The target is small ribosomal subunit protein eS24 from Candidatus Methanollivieraceae.

Target sequence: MNIEILEKRKNGLLGREEIRFRVEHDGATPKREEVVKKLVSILGAEEKLLILDSLKTGHGKREAMGYAKIYDDEETLKDVERIKEEGKDDVNK

Starting nanobody, numbered sequentially along the chain: QVQLQESGGGLVQPGGSLRLSCAASGRISSRYLMSWFRQAPGKEREFVAVAPLSSGRLFYADSVQGRFTVSRDDAKNTVYLQMNSLKPEDTAVYYCAIVRLSRDDALYFYWGQGTQVTVSS

Every structure and every effect on binding described here is a computed prediction, not a measurement.

## Round 1: R57Y

With R57Y in CDR2, the nanobody is predicted to bind about as well as the starting design, which remains our reference. Arg57 forms a salt bridge with the target's Asp73 and a hydrogen bond to Thr76. Tyrosine instead hydrogen-bonds to the backbone of target Gly12 and rests against Gly15, apparently an even trade.

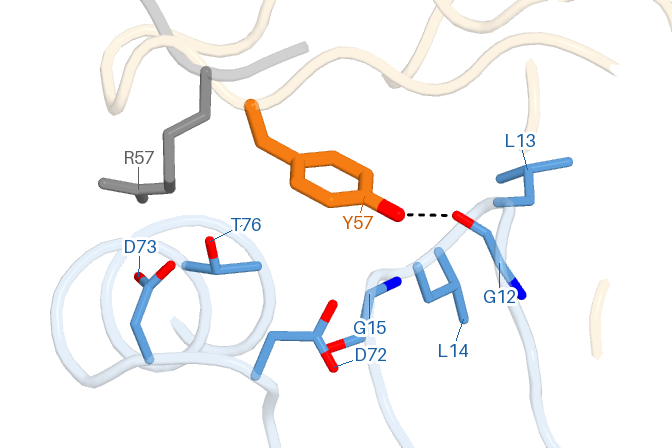
R57Y near target Gly12, Gly15, Asp73 and Thr76, with the old side chain gray, the new one orange and target residues blue. Throughout, dashed lines are the polar contacts of just the one model drawn; the text goes by what most predictions agree on, which may be fewer bonds.

## Round 2: D105F

The CDR3 substitution D105F is predicted to bind far worse. Although the target's acidic Glu18 and Asp53 lie close by, Asp105 makes salt bridges to its Arg16, Lys69 and Lys84 and hydrogen-bonds to Tyr67. Phenylalanine can do neither, which probably explains why no reliable pose emerges.

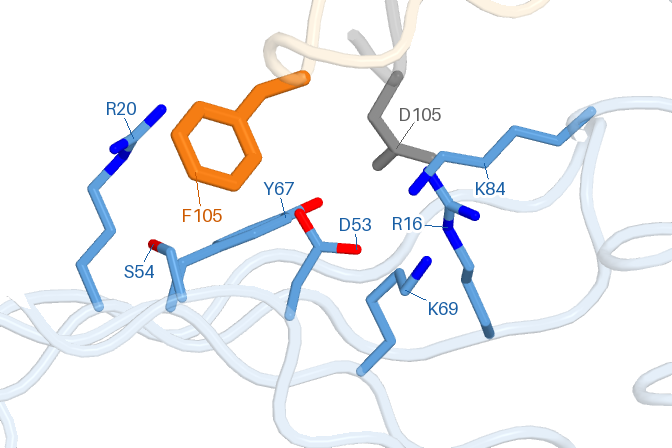
D105F with target Arg16, Asp53, Tyr67, Lys69 and Lys84.

## Round 3: R31I

R31I, in CDR1, leaves predicted binding essentially unchanged, so the reference stays. Isoleucine still touches target Glu86, but lacks the arginine's hydrogen bond to that residue's backbone and its salt bridge to Asp90. Those polar links seem dispensable here.

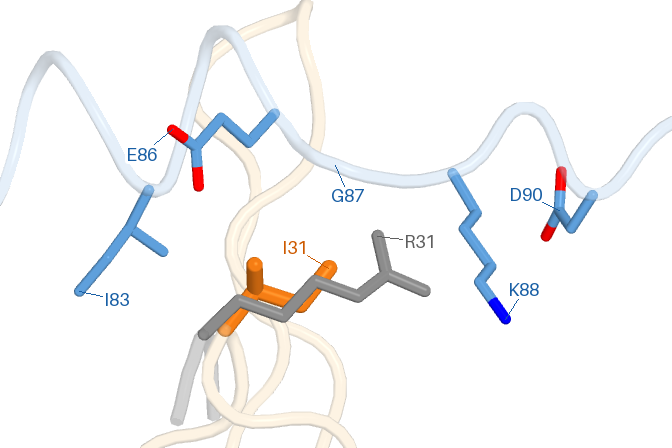
R31I beside target Glu86 and Asp90.

## Round 4: L101Q

Put L101Q into CDR3, and the design is predicted to bind worse. Like leucine, glutamine lies against target Lys84, and it adds hydrogen bonds to Arg16 and the Val80 backbone. But the pose shifts: the binder's framework loses contacts with target Gly12 and Leu13, its Arg57 leaves Asp73, and its Arg31 approaches the like-charged Arg82. The new bonds seem not to repay that disturbance.

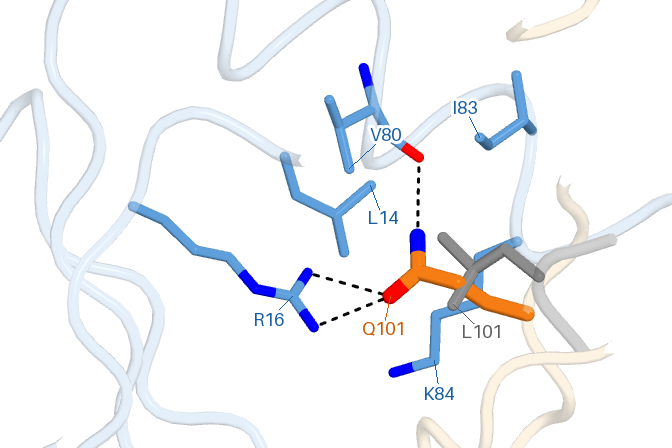
L101Q among target Arg16, Val80 and Lys84.

## Round 5: S29Y + F59L

Together, S29Y + F59L are predicted to bind better, and this becomes the reference. Position 29, in CDR1, has no lasting contact with the target before or after. In CDR2, Phe59 lies against target Gly15 and Thr76, whereas Leu59 meets Leu14; the binder's Ser54 also loses its hydrogen bond to Arg82. Leucine against leucine is a plausible hydrophobic gain, but we cannot credit either substitution separately.

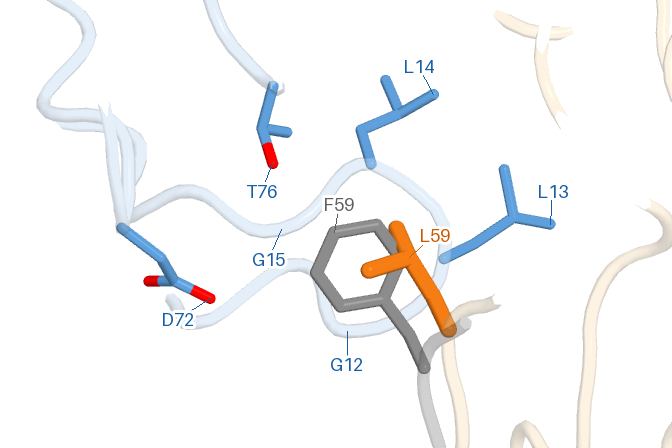
F59L near target Leu14, Gly15 and Thr76.

## Round 6: L101Y

L101Y yields a design predicted to bind far worse than the new reference. Tyrosine keeps the leucine's contact with target Lys84, adds Val80 and Ile83, and hydrogen-bonds to Arg16. Meanwhile, the binder's neighboring Arg100 loses its salt bridge to Asp90. As with glutamine, a longer, more polar side chain may unsettle its surroundings, though the contacts hardly explain so large a drop.

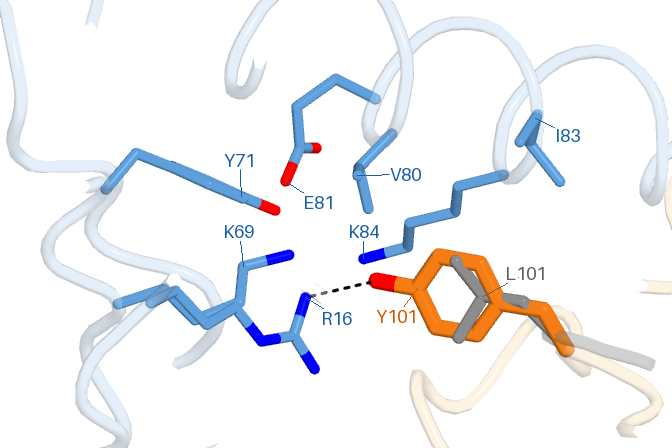
L101Y with target Arg16, Val80, Ile83 and Lys84.

## Round 7: P52F

With P52F in CDR2, the nanobody is predicted to bind better, and we carry it forward. Proline makes no consistent contact, while phenylalanine settles against Asp79, Val80 and Ile83 on a target helix. Covering that partly hydrophobic surface is the likely benefit. Nearby, the binder's Leu53 and Ser54 let go of Asp79, its Arg57 switches from Asp73 to Asp79, and its Val50 reaches Leu13.

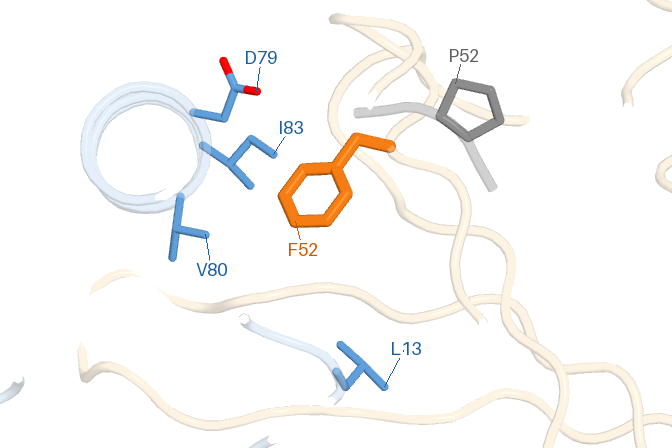
P52F beside target Asp79, Val80 and Ile83.

## Round 8: S35W + S55I

The pair S35W + S55I is predicted to bind far worse. In the reference, Ser35 of CDR1 just grazes target Leu13, and Ser55 of CDR2 hydrogen-bonds to Asp79. The variant has no dependable pose. Tryptophan may be too bulky, and isoleucine cannot supply that hydrogen bond; either or both could be responsible.

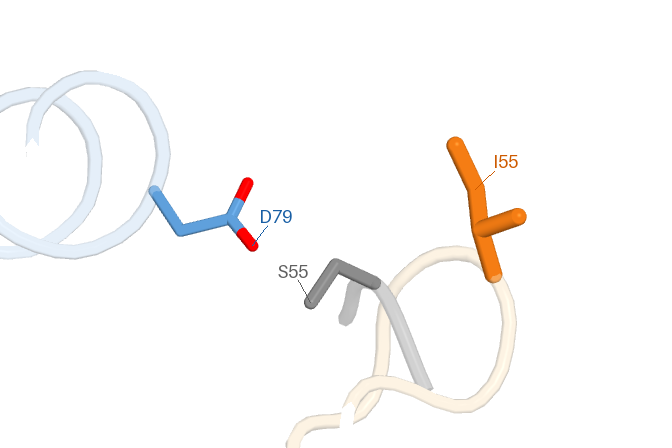
S55I near target Asp79, with the variant laid onto the earlier design's pose.

## Round 9: R103Y

R103Y, in CDR3, is predicted to bind better and joins the reference. Arginine touches target Lys88 and Val91. Tyrosine lies along Glu85 and Lys88, with a backbone hydrogen bond to Lys84. A neutral ring plausibly suits this lysine-bearing stretch of helix better than another positive charge.

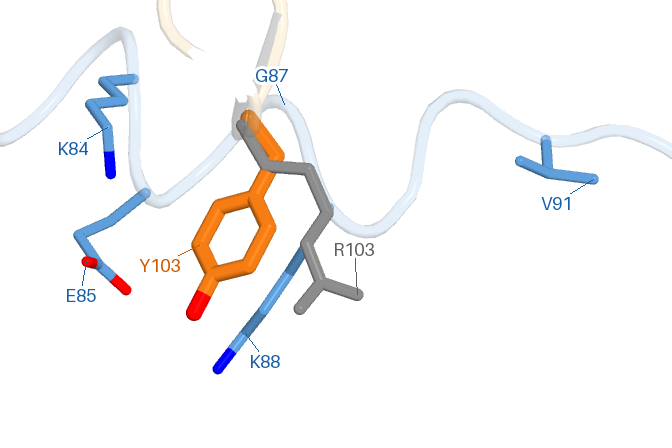
R103Y with target Lys84, Glu85, Lys88 and Val91.

## Round 10: Y103E + D105L

Combine Y103E + D105L, and the nanobody is predicted to bind far worse. Glu103 holds none of the tyrosine's contacts with the target helix. Leu105 touches only target Tyr67, giving up the salt bridges to Arg16 and Lys69. Losing that charge echoes D105F, although both substitutions may contribute.

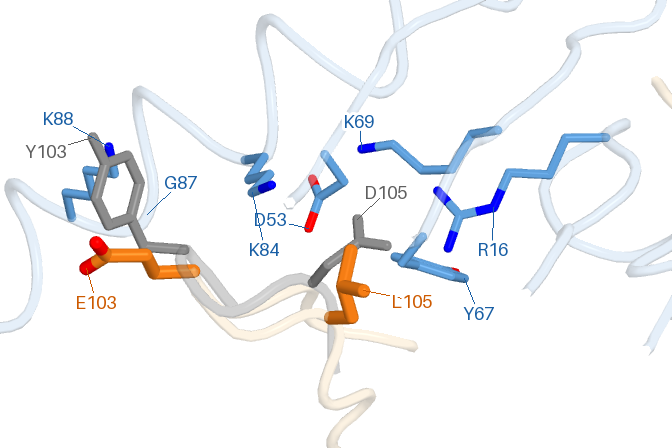
Y103E + D105L near target Arg16, Tyr67, Lys69, Lys84 and Lys88.

## Round 11: R31S + L58A

Next comes R31S + L58A, predicted to bind worse. Serine still touches target Glu86, but drops the arginine's links to Asp90 and the Ile83 backbone. Position 58, in CDR2, has no stable target contact either way, yet the binder's flanking Arg57 and Leu59 lose touch with Thr76 and Leu14. Since isoleucine was tolerated at 31, the cause may be serine's small size or an indirect effect of Ala58.

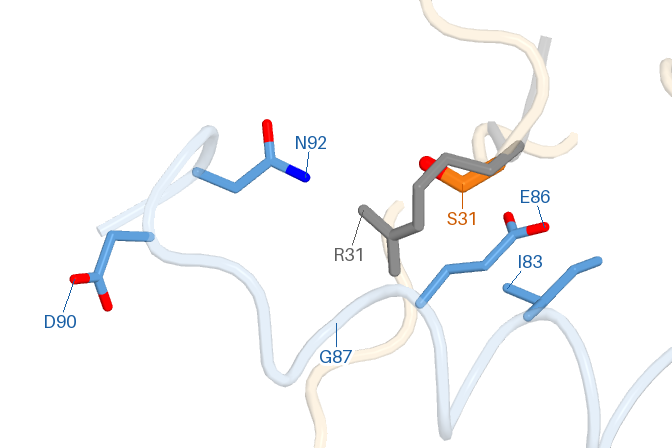
R31S near target Ile83, Glu86 and Asp90.

## Round 12: R57S + Y103R

The design carrying R57S + Y103R is predicted to bind worse. Serine replaces the salt bridge to target Asp79 with a hydrogen bond and no longer touches Glu75 or Thr76. Arg103 keeps contact with target Lys88 but loses Glu85 and the backbone bond to Lys84. Undoing round 9 could account for the decline, though serine's share is unknown.

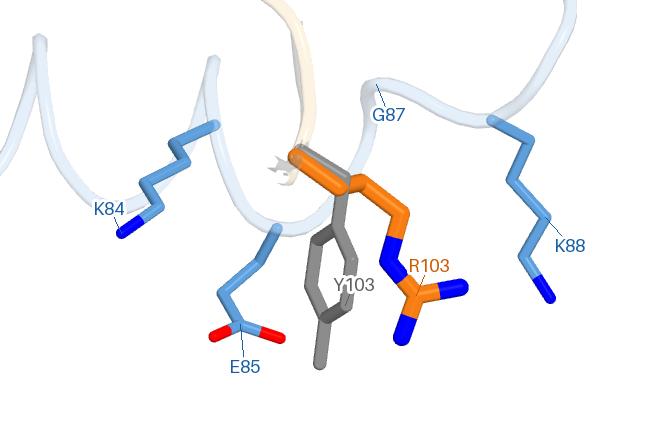
Y103R beside target Lys84, Glu85 and Lys88.

## Round 13: R57E + V99G

R57E + V99G is predicted to bind far worse, and no convincing pose is found. Glutamate would put a negative charge where arginine meets the target's acidic Glu75 and Asp79. Glycine removes the CDR3 side chain that touches target Leu13 and may loosen the loop. We cannot separate these effects.

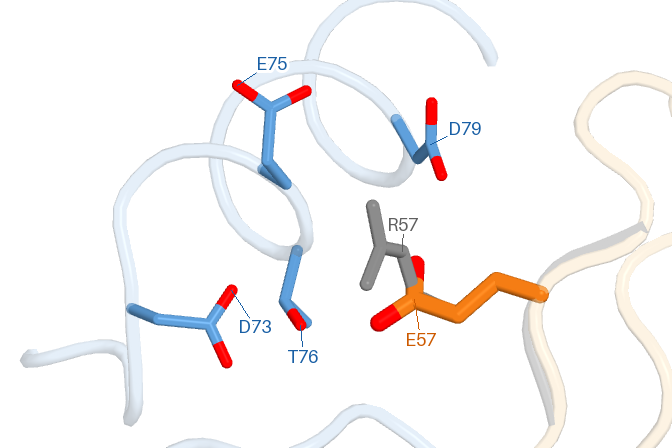
R57E near target Asp73, Glu75, Thr76 and Asp79, with the variant laid onto the earlier design's pose.

## Round 14: R100V + D105Q

With R100V + D105Q, both in CDR3, the nanobody is predicted to bind far worse. Valine forfeits the salt bridge to target Asp90. Glutamine touches only target Lys84, losing Arg16, Tyr67 and Lys69, and the binder's Tyr103 loses part of its hold. Polarity alone may not replace the charge at 105, though Val100 clouds that inference.

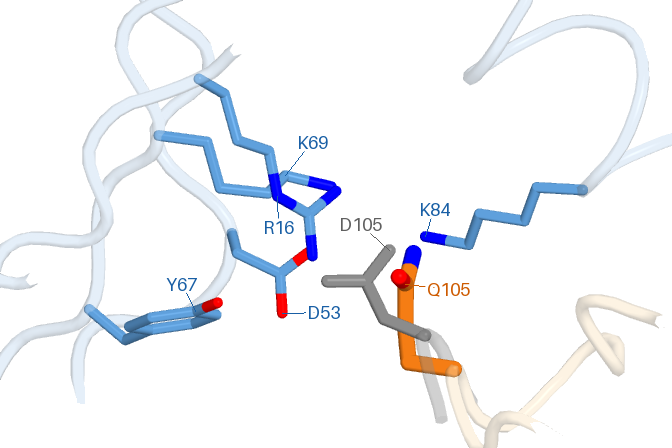
D105Q with target Arg16, Tyr67, Lys69 and Lys84.

## Round 15: L101W

L101W is predicted to bind worse. Tryptophan extends the leucine's contacts with target Ile83 and Lys84 to include Leu14 and Val80. However, the binder's Tyr103 loses Lys84, Glu85 and Lys88, touching Val91 instead. Once again, a larger residue at 101 appears to gain locally at the expense of other contacts.

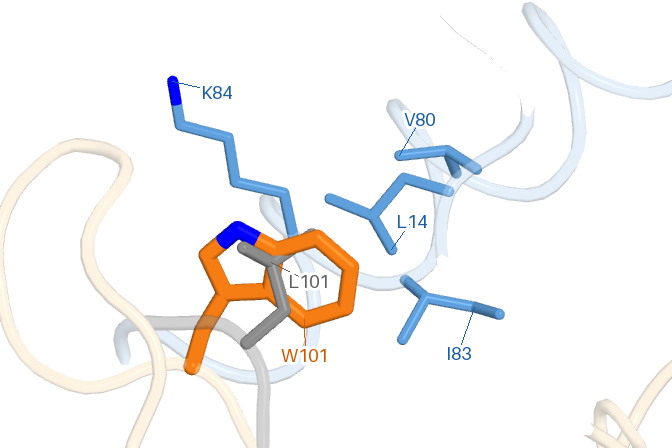
L101W among target Leu14, Val80, Ile83 and Lys84.

## Round 16: R57T

Predicted binding holds roughly level with R57T, and the reference is retained. Threonine hydrogen-bonds to target Asp79, replacing the arginine's salt bridge and its contacts with Glu75 and Thr76. As with tyrosine, a neutral hydroxyl-bearing side chain seems sufficient.

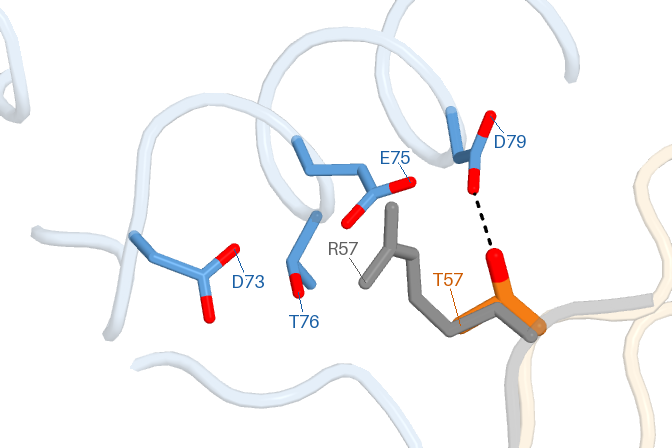
R57T near target Glu75, Thr76 and Asp79.

## What the predictions favor

The best design is the one from round 9, carrying S29Y + P52F + F59L + R103Y. It is predicted to bind far better than the start, with a confidently modelled interface.

Final sequence: QVQLQESGGGLVQPGGSLRLSCAASGRIYSRYLMSWFRQAPGKEREFVAVAFLSSGRLLYADSVQGRFTVSRDDAKNTVYLQMNSLKPEDTAVYYCAIVRLSYDDALYFYWGQGTQVTVSS

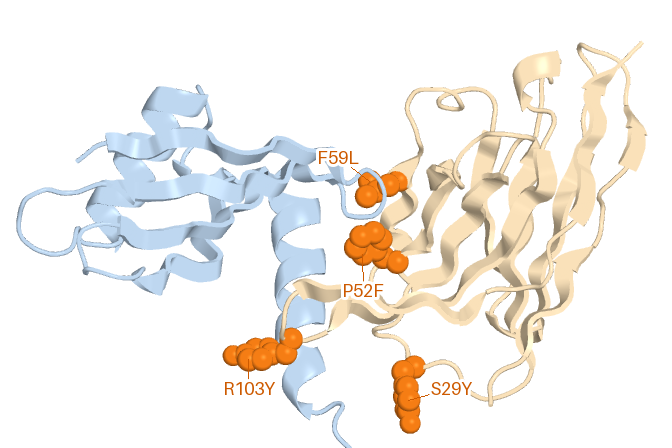
The final complex, with the target pale blue, the binder pale orange and side chains that differ from the start as orange spheres.

The predictions favor hydrophobic cover for the target's Leu13 and Leu14 loop, supplied by the binder's Phe37, Phe47, Val50, Leu59, Val99, Leu107 and Phe109. Along the target helix, they favor aromatic rings at binder positions 52, against Val80 and Ile83, and 103, against Glu85 and Lys88. Position 101 does best as leucine, ahead of glutamine, tyrosine and tryptophan despite their extra contacts.

The clearest polar preference is for aspartate at binder position 105, facing target Arg16, Tyr67 and Lys69: every design without it is predicted to bind far worse. The binder's arginines at 31 and 57 look more replaceable, with isoleucine tolerated at 31 and tyrosine or threonine at 57. Evidence from paired substitutions is less certain, but argues for keeping the binder's Ser55, Val99 and Arg100, and for avoiding bulk at 35 and a negative charge at 57.